# Side-chain swaps in a nanobody against a Cellia BTB domain

A phenylalanine on a β-strand of the target, a BTB domain-containing protein from Cellia, marks the site studied here. Nonpolar helix residues and several loops surround the strand. All complexes are modeled and all binding outcomes are predicted from them, with nothing measured.

Target sequence: MCKGFHSLQRDGQMVDVTIAAGGKIFKAHKLVLSVCSPYFQKIFLEHPSQHPILFMTDVNSHHMAGLLDFMYSGQVNVKYEDLPNFLKVAEALQVKGLHGEVGSLPVRTRRR

Starting nanobody: EVQLVESGGGLVQPGGSLRLSCAASGRTSKIKLMAWFRQAPGQEREFVAGIGSSGDHTLYADSVRGRFTNSRDNSKNTLYLQMNSLRAEDTAVYYCAAHTKKLFVVLFEAENFQYWGQGTLVTVSS

The two are predicted to dock like this:
């Protein structure tokens, strides 16, 4: 992923999707989410809105932030005790690059 | 068997205020999201404001941001919409809607809400 996309996301520039999760609001780019997640891609292709607003059920804000960091930068720091739940959410959202990196210890995860 | 009843609509002058209420009854524990939609004559229903079941945060359409406040009283199973600085363009029938399906991601579009109130008319006119 081009590193410039992460800066745009963090600054809220050129964003075209709003995500509510765990009491926080995140803004992102549909293209980045679609490339990184077939789950999001299907939603955006089936519901072609200029700026869709999504509510994430049962996803806390920490996990959503971590997934966005991973999708934009290819890496995320996850505490050992949170890793199983983080990966469960990543799997539910079909986030590419997290399936083969499950470990038994606190790890830093890199997206390829 | 979720039932939603809106109230608080009426006639108000431009710049005025109204507070809408939506009382939820029945199997309210099924409710995951609540939202306000509105429909002007000849228009499709449009999203106005949304709120999670715990009342944790609210989302607003750009046309009402800063003027409308969405809130929820969980002890009364009641959703409120405080509407300030009303404009003629706000004239519509306002609907309360509830999403009860167990979906991982919910779009705030009318088709994703399973229960609807009958609506309450808000008329903003000089």
């Amino acid at each position: 992923m081009c590193k410039g996309f992460h800066s745009l996301q963090r600054d809220g520039q050129m964003v075209d999707v709003t995500i509510a999760a765990g009491g926080k609001i995140f803004k992102a780019h549909k293209l980045v989410l679609s490339v990184c997640s077939p789950y999001f891609q299907k939603i955006f292709l089936e519901h072609p809105s200029q700026h869709p607003i999504l509510f994430m059920t049962d996803v806390n804000s920490h996990h959503m932030a971590g997934l966005l960091d991973f999708m934009y930068s290819g890496q995320v720091n996850v505490k050992y005790e949170d890793l199983p739940n983080f990966l469960k959410v990543a799997e539910a959202l079909q986030v590419k690059g997290l399936h083969g990196e499950v470990g038994s210890l606190p790890v830093r995860t890199r997206r390829r | 068997e979720v039932q939603l009843v809106e109230s608080g609509g009426g006639l108000v002058q431009p710049g005025g205020s109204l507070r809408l209420s939506c009382a939820a009854s029945g199997r309210t524990s099924k409710i995951k999201l609540m939202a306000w939609f509105r429909q002007a004559p000849g228009q499709e229903r449009e999203f106005v404001a949304g709120i999670g079941s715990s009342g944790d945060h609210t989302l607003y359409a750009d046309s009402v941001r800063g003027r409308f406040t969405n809130s929820r009283d969980n002890s009364k199973n009641t959703l409120y919409l405080q509407m300030n600085s009303l404009r003629a363009e706000d004239t519509a029938v306002y609907y309360c809607a509830a999403h009860t399906k167990k979906l991982f991601v919910v779009l705030f579009e009318a088709e994703n809400f399973q229960y609807w109130g009958q609506g309450t008319l808000v008329t903003v006119s000089s």

Numbering is sequential along each chain and follows no antibody scheme. Initially, the binder's CDR3 pairs its backbone with the target strand around that phenylalanine, Phe55, while CDR1, CDR2 and framework Phe47 add side-chain contacts. Each round makes swaps in the incumbent, the best binder so far.

## 1. p.Val106Glu

With p.Val106Glu in CDR3, predicted binding falls. The valine forms a backbone hydrogen bond with target Phe55, whereas the variant cannot be placed reliably on the target. Glutamate may disturb this pairing, being charged and less inclined to form strands. The starting binder remains the incumbent.

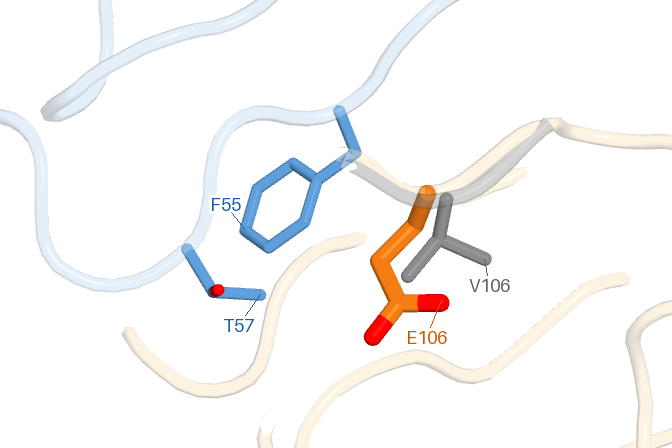
Binder p.Val106Glu near target Phe55 and Thr57, with the old side chain gray, the new one orange and target residues blue. These views use one predicted model apiece and draw its polar contacts as dashes; some don't hold up in repeat predictions, and the text doesn't count them.

## 2. p.Gly52Ser and p.His57Asn

The variant with p.Gly52Ser and p.His57Asn, both in CDR2, is predicted to bind more strongly than the incumbent. Serine reaches target Phe55, where glycine makes no lasting contact. Asparagine lies less against target Gly23 than histidine does, but keeps the hydrogen bond to its backbone and the contacts with Ala20 and Phe55. Extra coverage of Phe55 may help, though neither swap is tested alone. Both are carried forward.

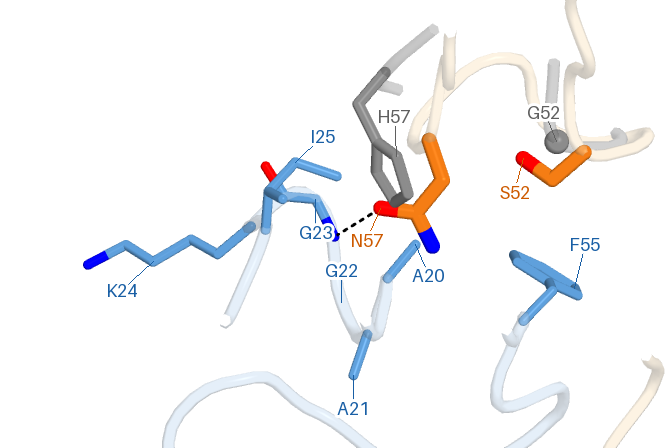
Binder p.His57Asn and p.Gly52Ser near target Ala20, Gly23 and Phe55.

## 3. p.Asn57Tyr

With p.Asn57Tyr in CDR2, the binder is expected to bind less tightly. Tyrosine rests against target Ala20, Gly23 and Phe55 but gives up the hydrogen bond to the Gly23 backbone. In this background, the added surface apparently fails to compensate. Asparagine stays.

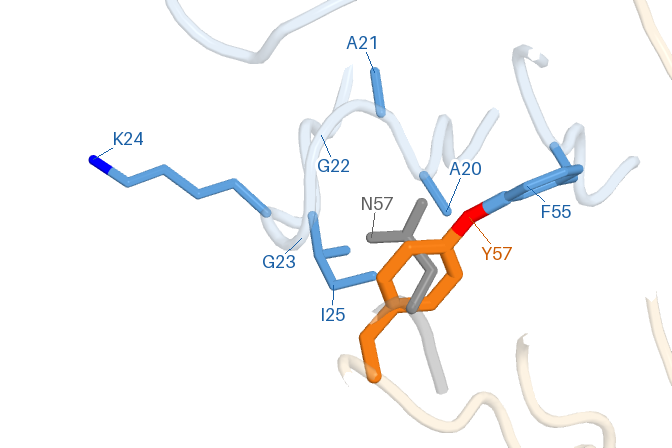
Binder p.Asn57Tyr beside target Ala20, Gly23 and Phe55.

## 4. p.Val105Leu and p.Phe108Glu

For the CDR3 swaps p.Val105Leu and p.Phe108Glu, the prediction is that binding worsens. Leucine bonds to the backbone of target Phe55 but loses valine's contacts with Tyr39, Ile43, Leu54 and Met56. Glutamate stays beside target Ile53 without phenylalanine's reach to Phe55. Binder Phe47 leaves target Ile53, and binder Glu109 replaces Glu111 in bonding to target His47. The loop appears to shift at the expense of nonpolar contact, and both swaps are dropped.

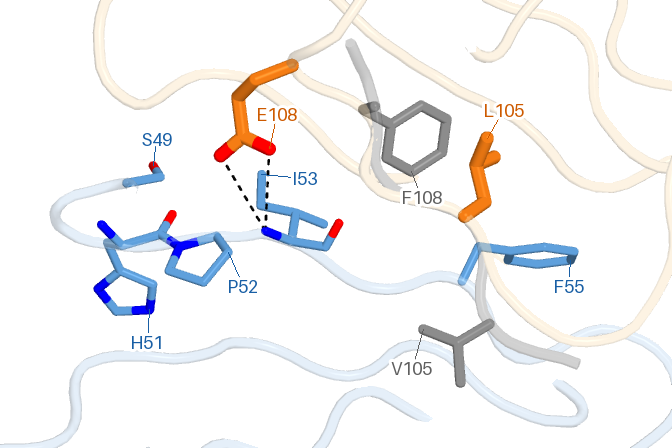
Binder p.Val105Leu and p.Phe108Glu near target Ile53 and Phe55, with the old binder laid onto the new pose.

## 5. p.Leu107Arg

As far as predicted binding goes, p.Leu107Arg in CDR3 is severely detrimental. Arginine retains leucine's contacts with target Ile43, His47 and Leu54 and adds a hydrogen bond to His47, so the contacts alone do not explain the loss. Holding a charge against this largely nonpolar patch may be costly. Leucine stays.

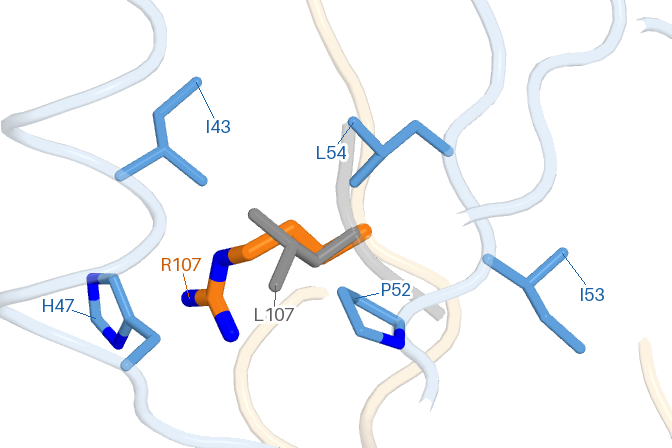
Binder p.Leu107Arg among target Ile43, His47 and Leu54.

## 6. p.Leu107Tyr and p.Glu111Thr

With p.Leu107Tyr and p.Glu111Thr in CDR3, predicted binding falls sharply. The swaps remove the leucine beside target Ile43, His47 and Leu54 and the glutamate bonded to His47, and no dependable complex emerges. Tyrosine may be too bulky or threonine too short. Neither is kept.

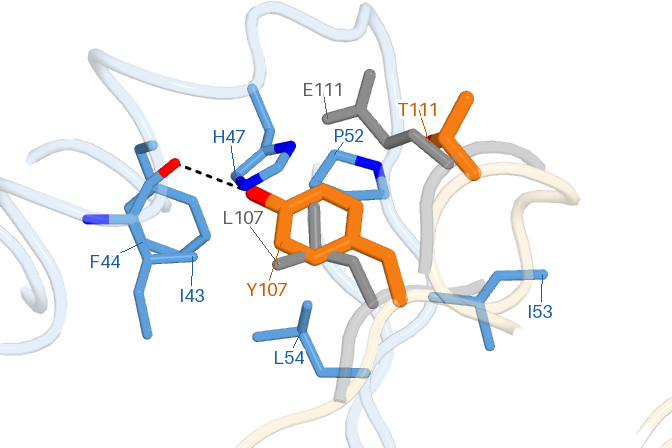
Binder p.Leu107Tyr and p.Glu111Thr near target Ile43, His47 and Leu54.

## 7. p.Leu33Tyr and p.Phe104Asn

The variant with p.Leu33Tyr in CDR1 and p.Phe104Asn in CDR3 is predicted to bind far more weakly. In the incumbent, Leu33 touches target Phe55 and Phe104 sits against target Val59, Ala92 and Leu93. The variant's placement is uncertain. Asparagine seems ill suited to that hydrophobic pocket, but tyrosine could also be responsible. Both are discarded.

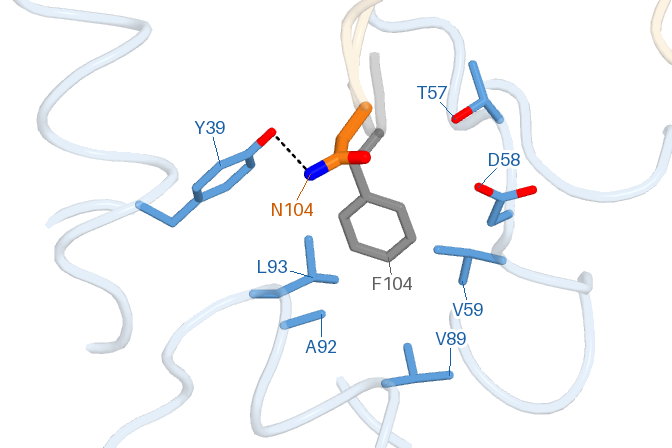
Binder p.Phe104Asn near target Val59, Ala92 and Leu93.

## 8. p.Phe104Ile and p.Phe108Met

With p.Phe104Ile and p.Phe108Met in CDR3, the binder is expected to bind more tightly. Isoleucine trades target Ala92 for Tyr39 while keeping Val59, Leu93 and the backbone bonds to Thr57. Methionine preserves phenylalanine's contacts with target Ile53 and Phe55. Binder Leu59 now reaches target Phe55, binder Val105 reaches target Phe40, and binder Leu107 exchanges target Ile43 for Pro52. Slimmer hydrophobic side chains may let the loop settle better. The pair enters the incumbent.

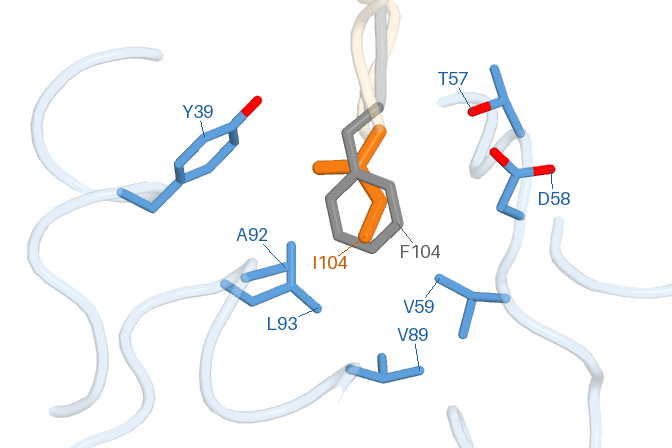
Binder p.Phe104Ile among target Tyr39, Val59, Ala92 and Leu93.

## 9. p.Leu59Arg and p.Glu111Ser

For p.Leu59Arg in CDR2 and p.Glu111Ser in CDR3, the computed result is that binding worsens. Arginine keeps target Ala20 and Ile53 and gains Thr18 and Ile25, but loses Phe55. Serine lacks glutamate's hydrogen bond to target His47. Either the charge on a nonpolar surface or the missing bond could be responsible. The incumbent stands.

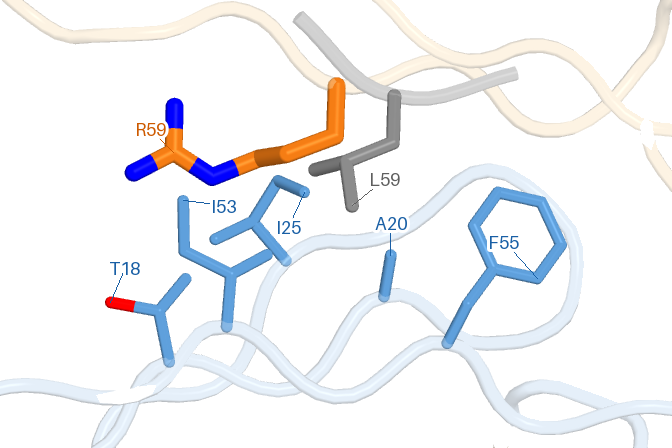
Binder p.Leu59Arg near target Thr18, Ala20, Ile25, Ile53 and Phe55.

## 10. p.Ser52Ile, p.Leu107Trp and p.Asn112Thr

Together, p.Ser52Ile in CDR2 with p.Leu107Trp and p.Asn112Thr in CDR3 are predicted to be detrimental to binding. Isoleucine touches target Phe55 as serine does, while binder Asn57 moves from Phe55 toward target Gly23. Tryptophan keeps target His47 and gains Ile43 but loses Pro52 and Leu54, suggesting that its large ring sits poorly beside the strand. Threonine loses asparagine's faint contact with His47. None is retained.

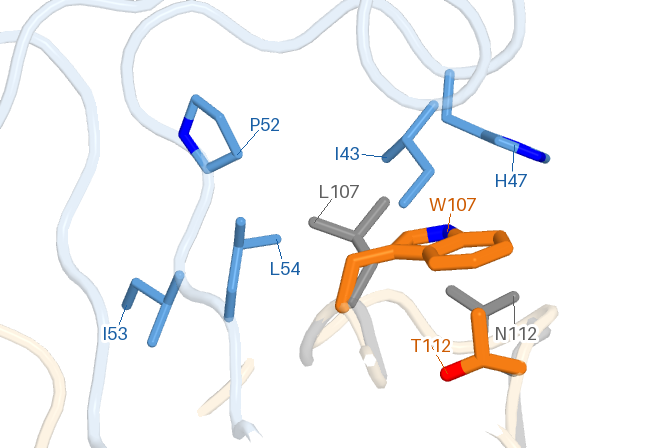
Binder p.Leu107Trp and p.Asn112Thr near target Ile43, His47, Pro52 and Leu54.

## 11. p.Leu33Phe, p.Leu107Ala and p.Asn112Ile

With p.Leu33Phe in CDR1 and p.Leu107Ala and p.Asn112Ile in CDR3, modeled binding falls steeply. Phenylalanine still meets target Phe55, and isoleucine, like asparagine, only grazes target His47. Alanine keeps His47, which binder Glu109 now also touches, but cannot reach target Pro52 or Leu54. An underfilled patch is a plausible cause, although alanine is not tested alone. The incumbent is unchanged.

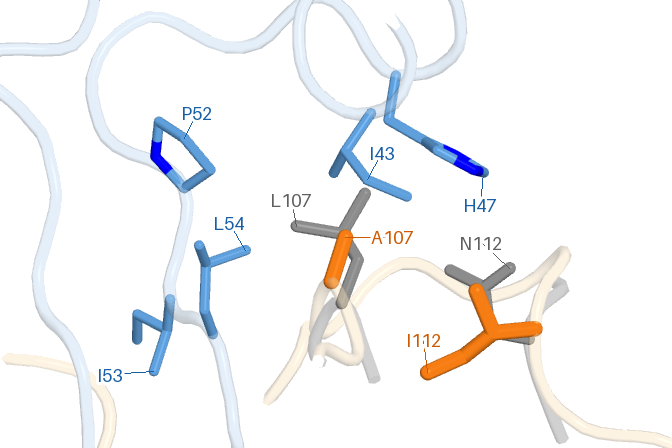
Binder p.Leu107Ala and p.Asn112Ile near target His47, Pro52 and Leu54.

## 12. p.Leu103Thr

The p.Leu103Thr variant, altered in CDR3, is predicted to show stronger binding than the incumbent. Both residues bond through their backbone to target Thr57, and the only added contact is between binder Asn57 and target Gly23. This explains little, though a small polar side chain may suit a spot where leucine finds no nonpolar partner. Threonine is carried forward.

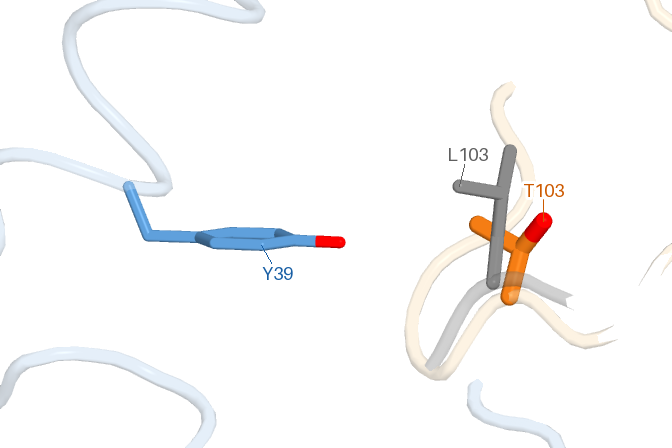
Binder p.Leu103Thr beside target Tyr39.

## 13. p.His99Phe, p.Val106Ile and p.Asn112Ala

With p.His99Phe, p.Val106Ile and p.Asn112Ala in CDR3, the binder is expected to bind more tightly. Isoleucine keeps valine's backbone bond to target Phe55 and adds side-chain contact with Phe55 and Thr57. Binder positions 99 and 112 have no persistent target contact before or after. New hydrogen bonds link binder Thr103 to target Tyr39 and binder Glu109 to target Ser49, while contacts with target Gly23 and Pro52 recede. Isoleucine offers the most direct explanation, but indirect effects remain possible. All three are kept.

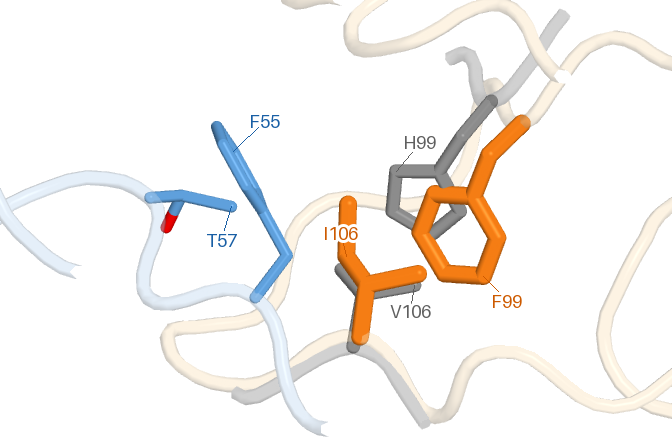
Binder p.Val106Ile and p.His99Phe, shown with target Phe55 and Thr57.

## 14. p.Asn57Leu and p.Ile104Ala

For p.Asn57Leu in CDR2 and p.Ile104Ala in CDR3, the prediction is that binding worsens greatly. Leucine spreads over target Ala20, Gly23, Ile25 and Phe55 without asparagine's hydrogen bond. Alanine keeps the backbone bonds to target Thr57 but loses Tyr39, Val59 and Leu93, and binder Thr103 no longer bonds to Tyr39. The emptied pocket probably contributes. Neither swap is kept.

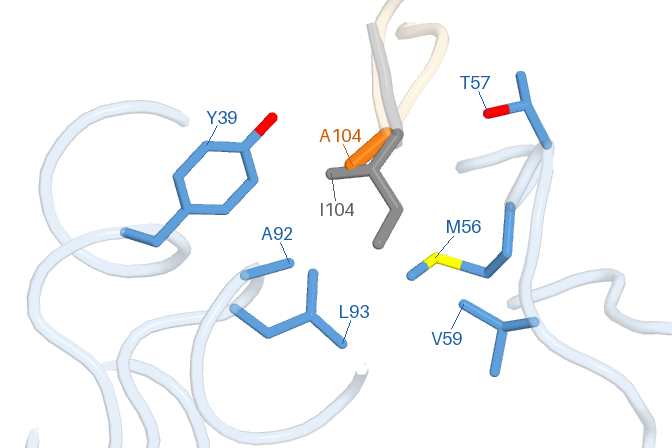
Binder p.Ile104Ala near target Tyr39, Val59 and Leu93.

## 15. p.Leu59Thr, p.Ile104His and p.Ile106Val

In terms of predicted binding, p.Leu59Thr in CDR2 with p.Ile104His and p.Ile106Val in CDR3 is roughly neutral. Threonine trades target Ile53 for Phe55, and valine loses isoleucine's side-chain contacts. Histidine leaves target Tyr39, Val59 and Leu93 for Ala92 and a hydrogen bond to Asp58. Binder Asp56 and Asn57 gain bonds to the backbone of target Gly23 and Ala20, respectively. Polar gains may offset nonpolar losses, and the incumbent stays.

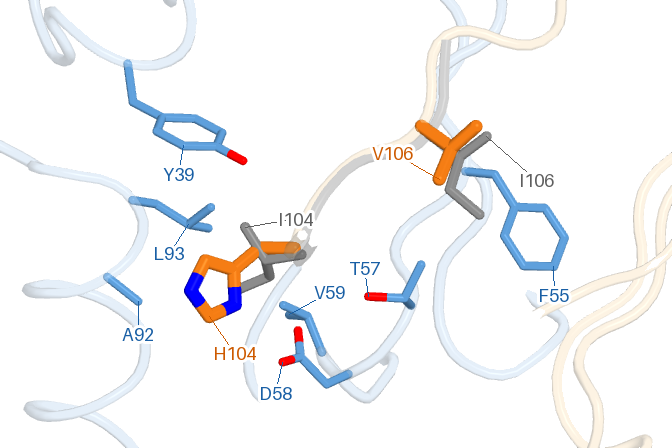
Binder p.Ile104His and p.Ile106Val near target Phe55, Asp58 and Ala92.

## 16. p.Ile106Leu and p.Leu107His

With p.Ile106Leu and p.Leu107His in CDR3, computed binding falls. The new leucine keeps the backbone bond to target Phe55 but loses side-chain contact with Phe55 and Thr57. Histidine retains target His47 and Leu54 and adds Pro52, while binder Thr103 loses its bond to target Tyr39. Altered branching at 106 or greater polarity at 107 may be the cost. Both are dropped.

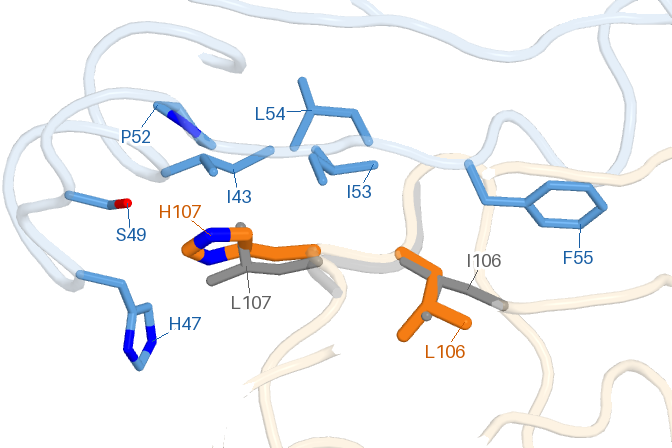
Binder p.Leu107His and p.Ile106Leu near target His47, Pro52, Leu54 and Phe55.

## 17. p.Leu59Ile, p.Ile104Leu and p.Ile106Leu

The variant with p.Leu59Ile in CDR2 and p.Ile104Leu and p.Ile106Leu in CDR3 is predicted to bind more weakly. Binder Ile59 adds target Ile25 and Phe55, Leu104 trades target Tyr39 for Asp58 and Ala92, and Leu106 again lacks isoleucine's side-chain contacts. Despite small gains by binder Leu107 and Met108, the hydrogen bonds to target Tyr39 and Ser49 disappear. Since these swaps exchange isomers, shape seems to matter beyond hydrophobicity. The incumbent holds.

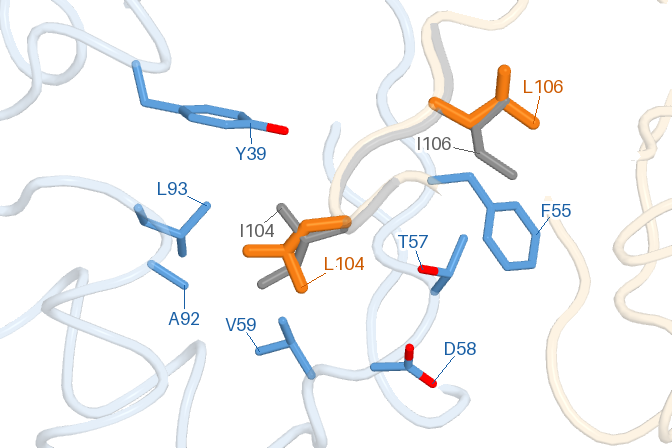
Binder p.Ile104Leu and p.Ile106Leu near target Tyr39, Phe55, Val59 and Leu93.

## 18. p.Asn57Tyr and p.Glu111Gln

With p.Asn57Tyr in CDR2 and p.Glu111Gln in CDR3, the binder is expected to bind about as tightly. Tyrosine replaces the hydrogen bond to target Gly23 with contact across Gly22 and Gly23, and keeps Phe55. Glutamine merely brushes target His47, to which glutamate bonds. Neither bond appears indispensable here, but the incumbent is retained.

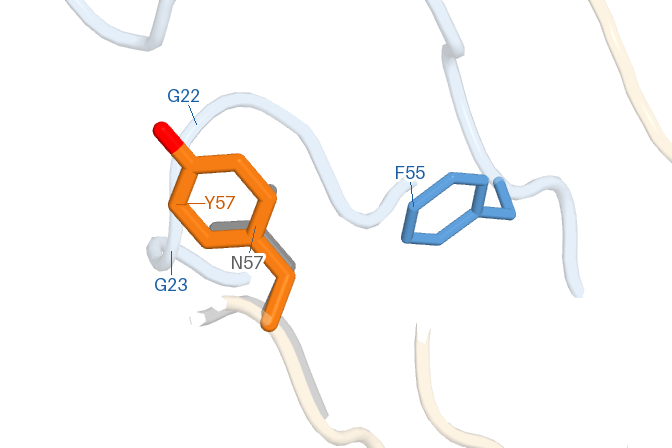
Binder p.Asn57Tyr over target Gly22, Gly23 and Phe55.

## 19. p.Asn57Tyr

For p.Asn57Tyr alone in CDR2, the prediction is that binding holds about level. The ring again covers target Gly22, Gly23 and Phe55, perhaps compensating for the lost hydrogen bond. The same swap weakens predicted binding in round 3, where it touches target Ala20 instead of Gly22, so its effect seems to depend on the rest of the binder. Asparagine stays.

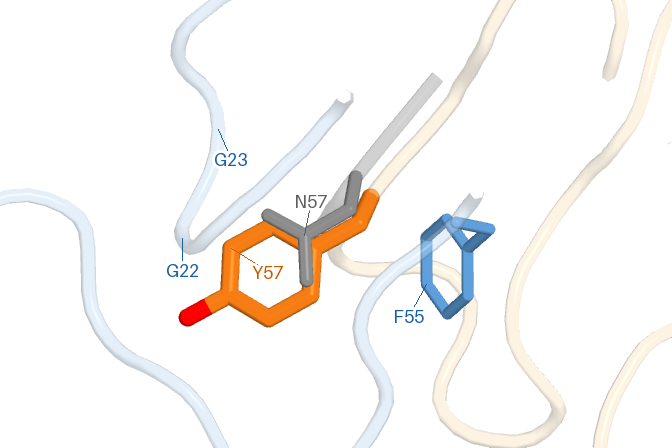
Binder p.Asn57Tyr beside target Gly22, Gly23 and Phe55.

## The best design and what the target favors

The best design is the incumbent from round 13. It carries p.Gly52Ser, p.His57Asn, p.His99Phe, p.Leu103Thr, p.Phe104Ile, p.Val106Ile, p.Phe108Met and p.Asn112Ala. Its interface is modeled with confidence, and it is predicted to bind far better than the starting nanobody.

Final nanobody: EVQLVESGGGLVQPGGSLRLSCAASGRTSKIKLMAWFRQAPGQEREFVAGISSSGDNTLYADSVRGRFTNSRDNSKNTLYLQMNSLRAEDTAVYYCAAFTKKTIVILMEAEAFQYWGQGTLVTVSS

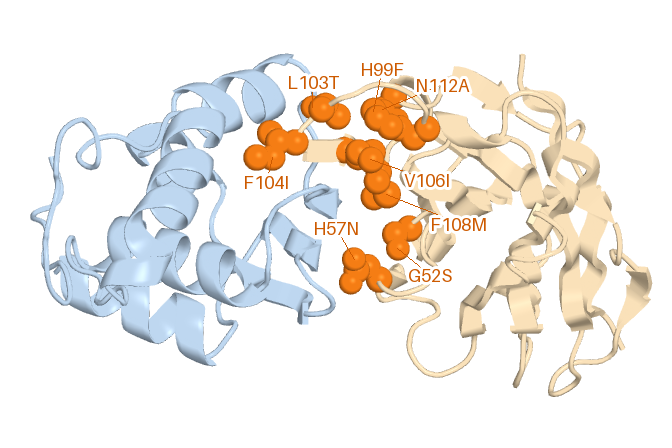
The whole final complex, with the target pale blue, the binder pale orange and side chains that differ from the start as orange spheres.

The predictions favor a CDR3 that pairs with the target backbone from Ile53 to Thr57 and presents medium-sized hydrophobic side chains. Binder Ile104 fills the pocket at target Tyr39, Val59 and Leu93, and binder Val105 lies against target Tyr39, Ile43, Leu54 and Met56. Binder Ile106 covers target Phe55, Leu107 meets target His47 and Leu54, and Met108 rests on target Ile53. Binder Leu33, Phe47, Ser52 and Leu59 complete the cover over the strand.

Polar groups are favored at the margins, notably binder Thr103 near target Tyr39. Binder positions 57 and 111 allow some latitude, as does histidine at 104 alongside other swaps.

The predictions argue against glutamate at binder position 106 and arginine at 107, each tested alone. From combined swaps, they also discourage alanine or asparagine at 104, leucine at 105 or 106, glutamate at 108, and smaller or aromatic replacements for Leu107.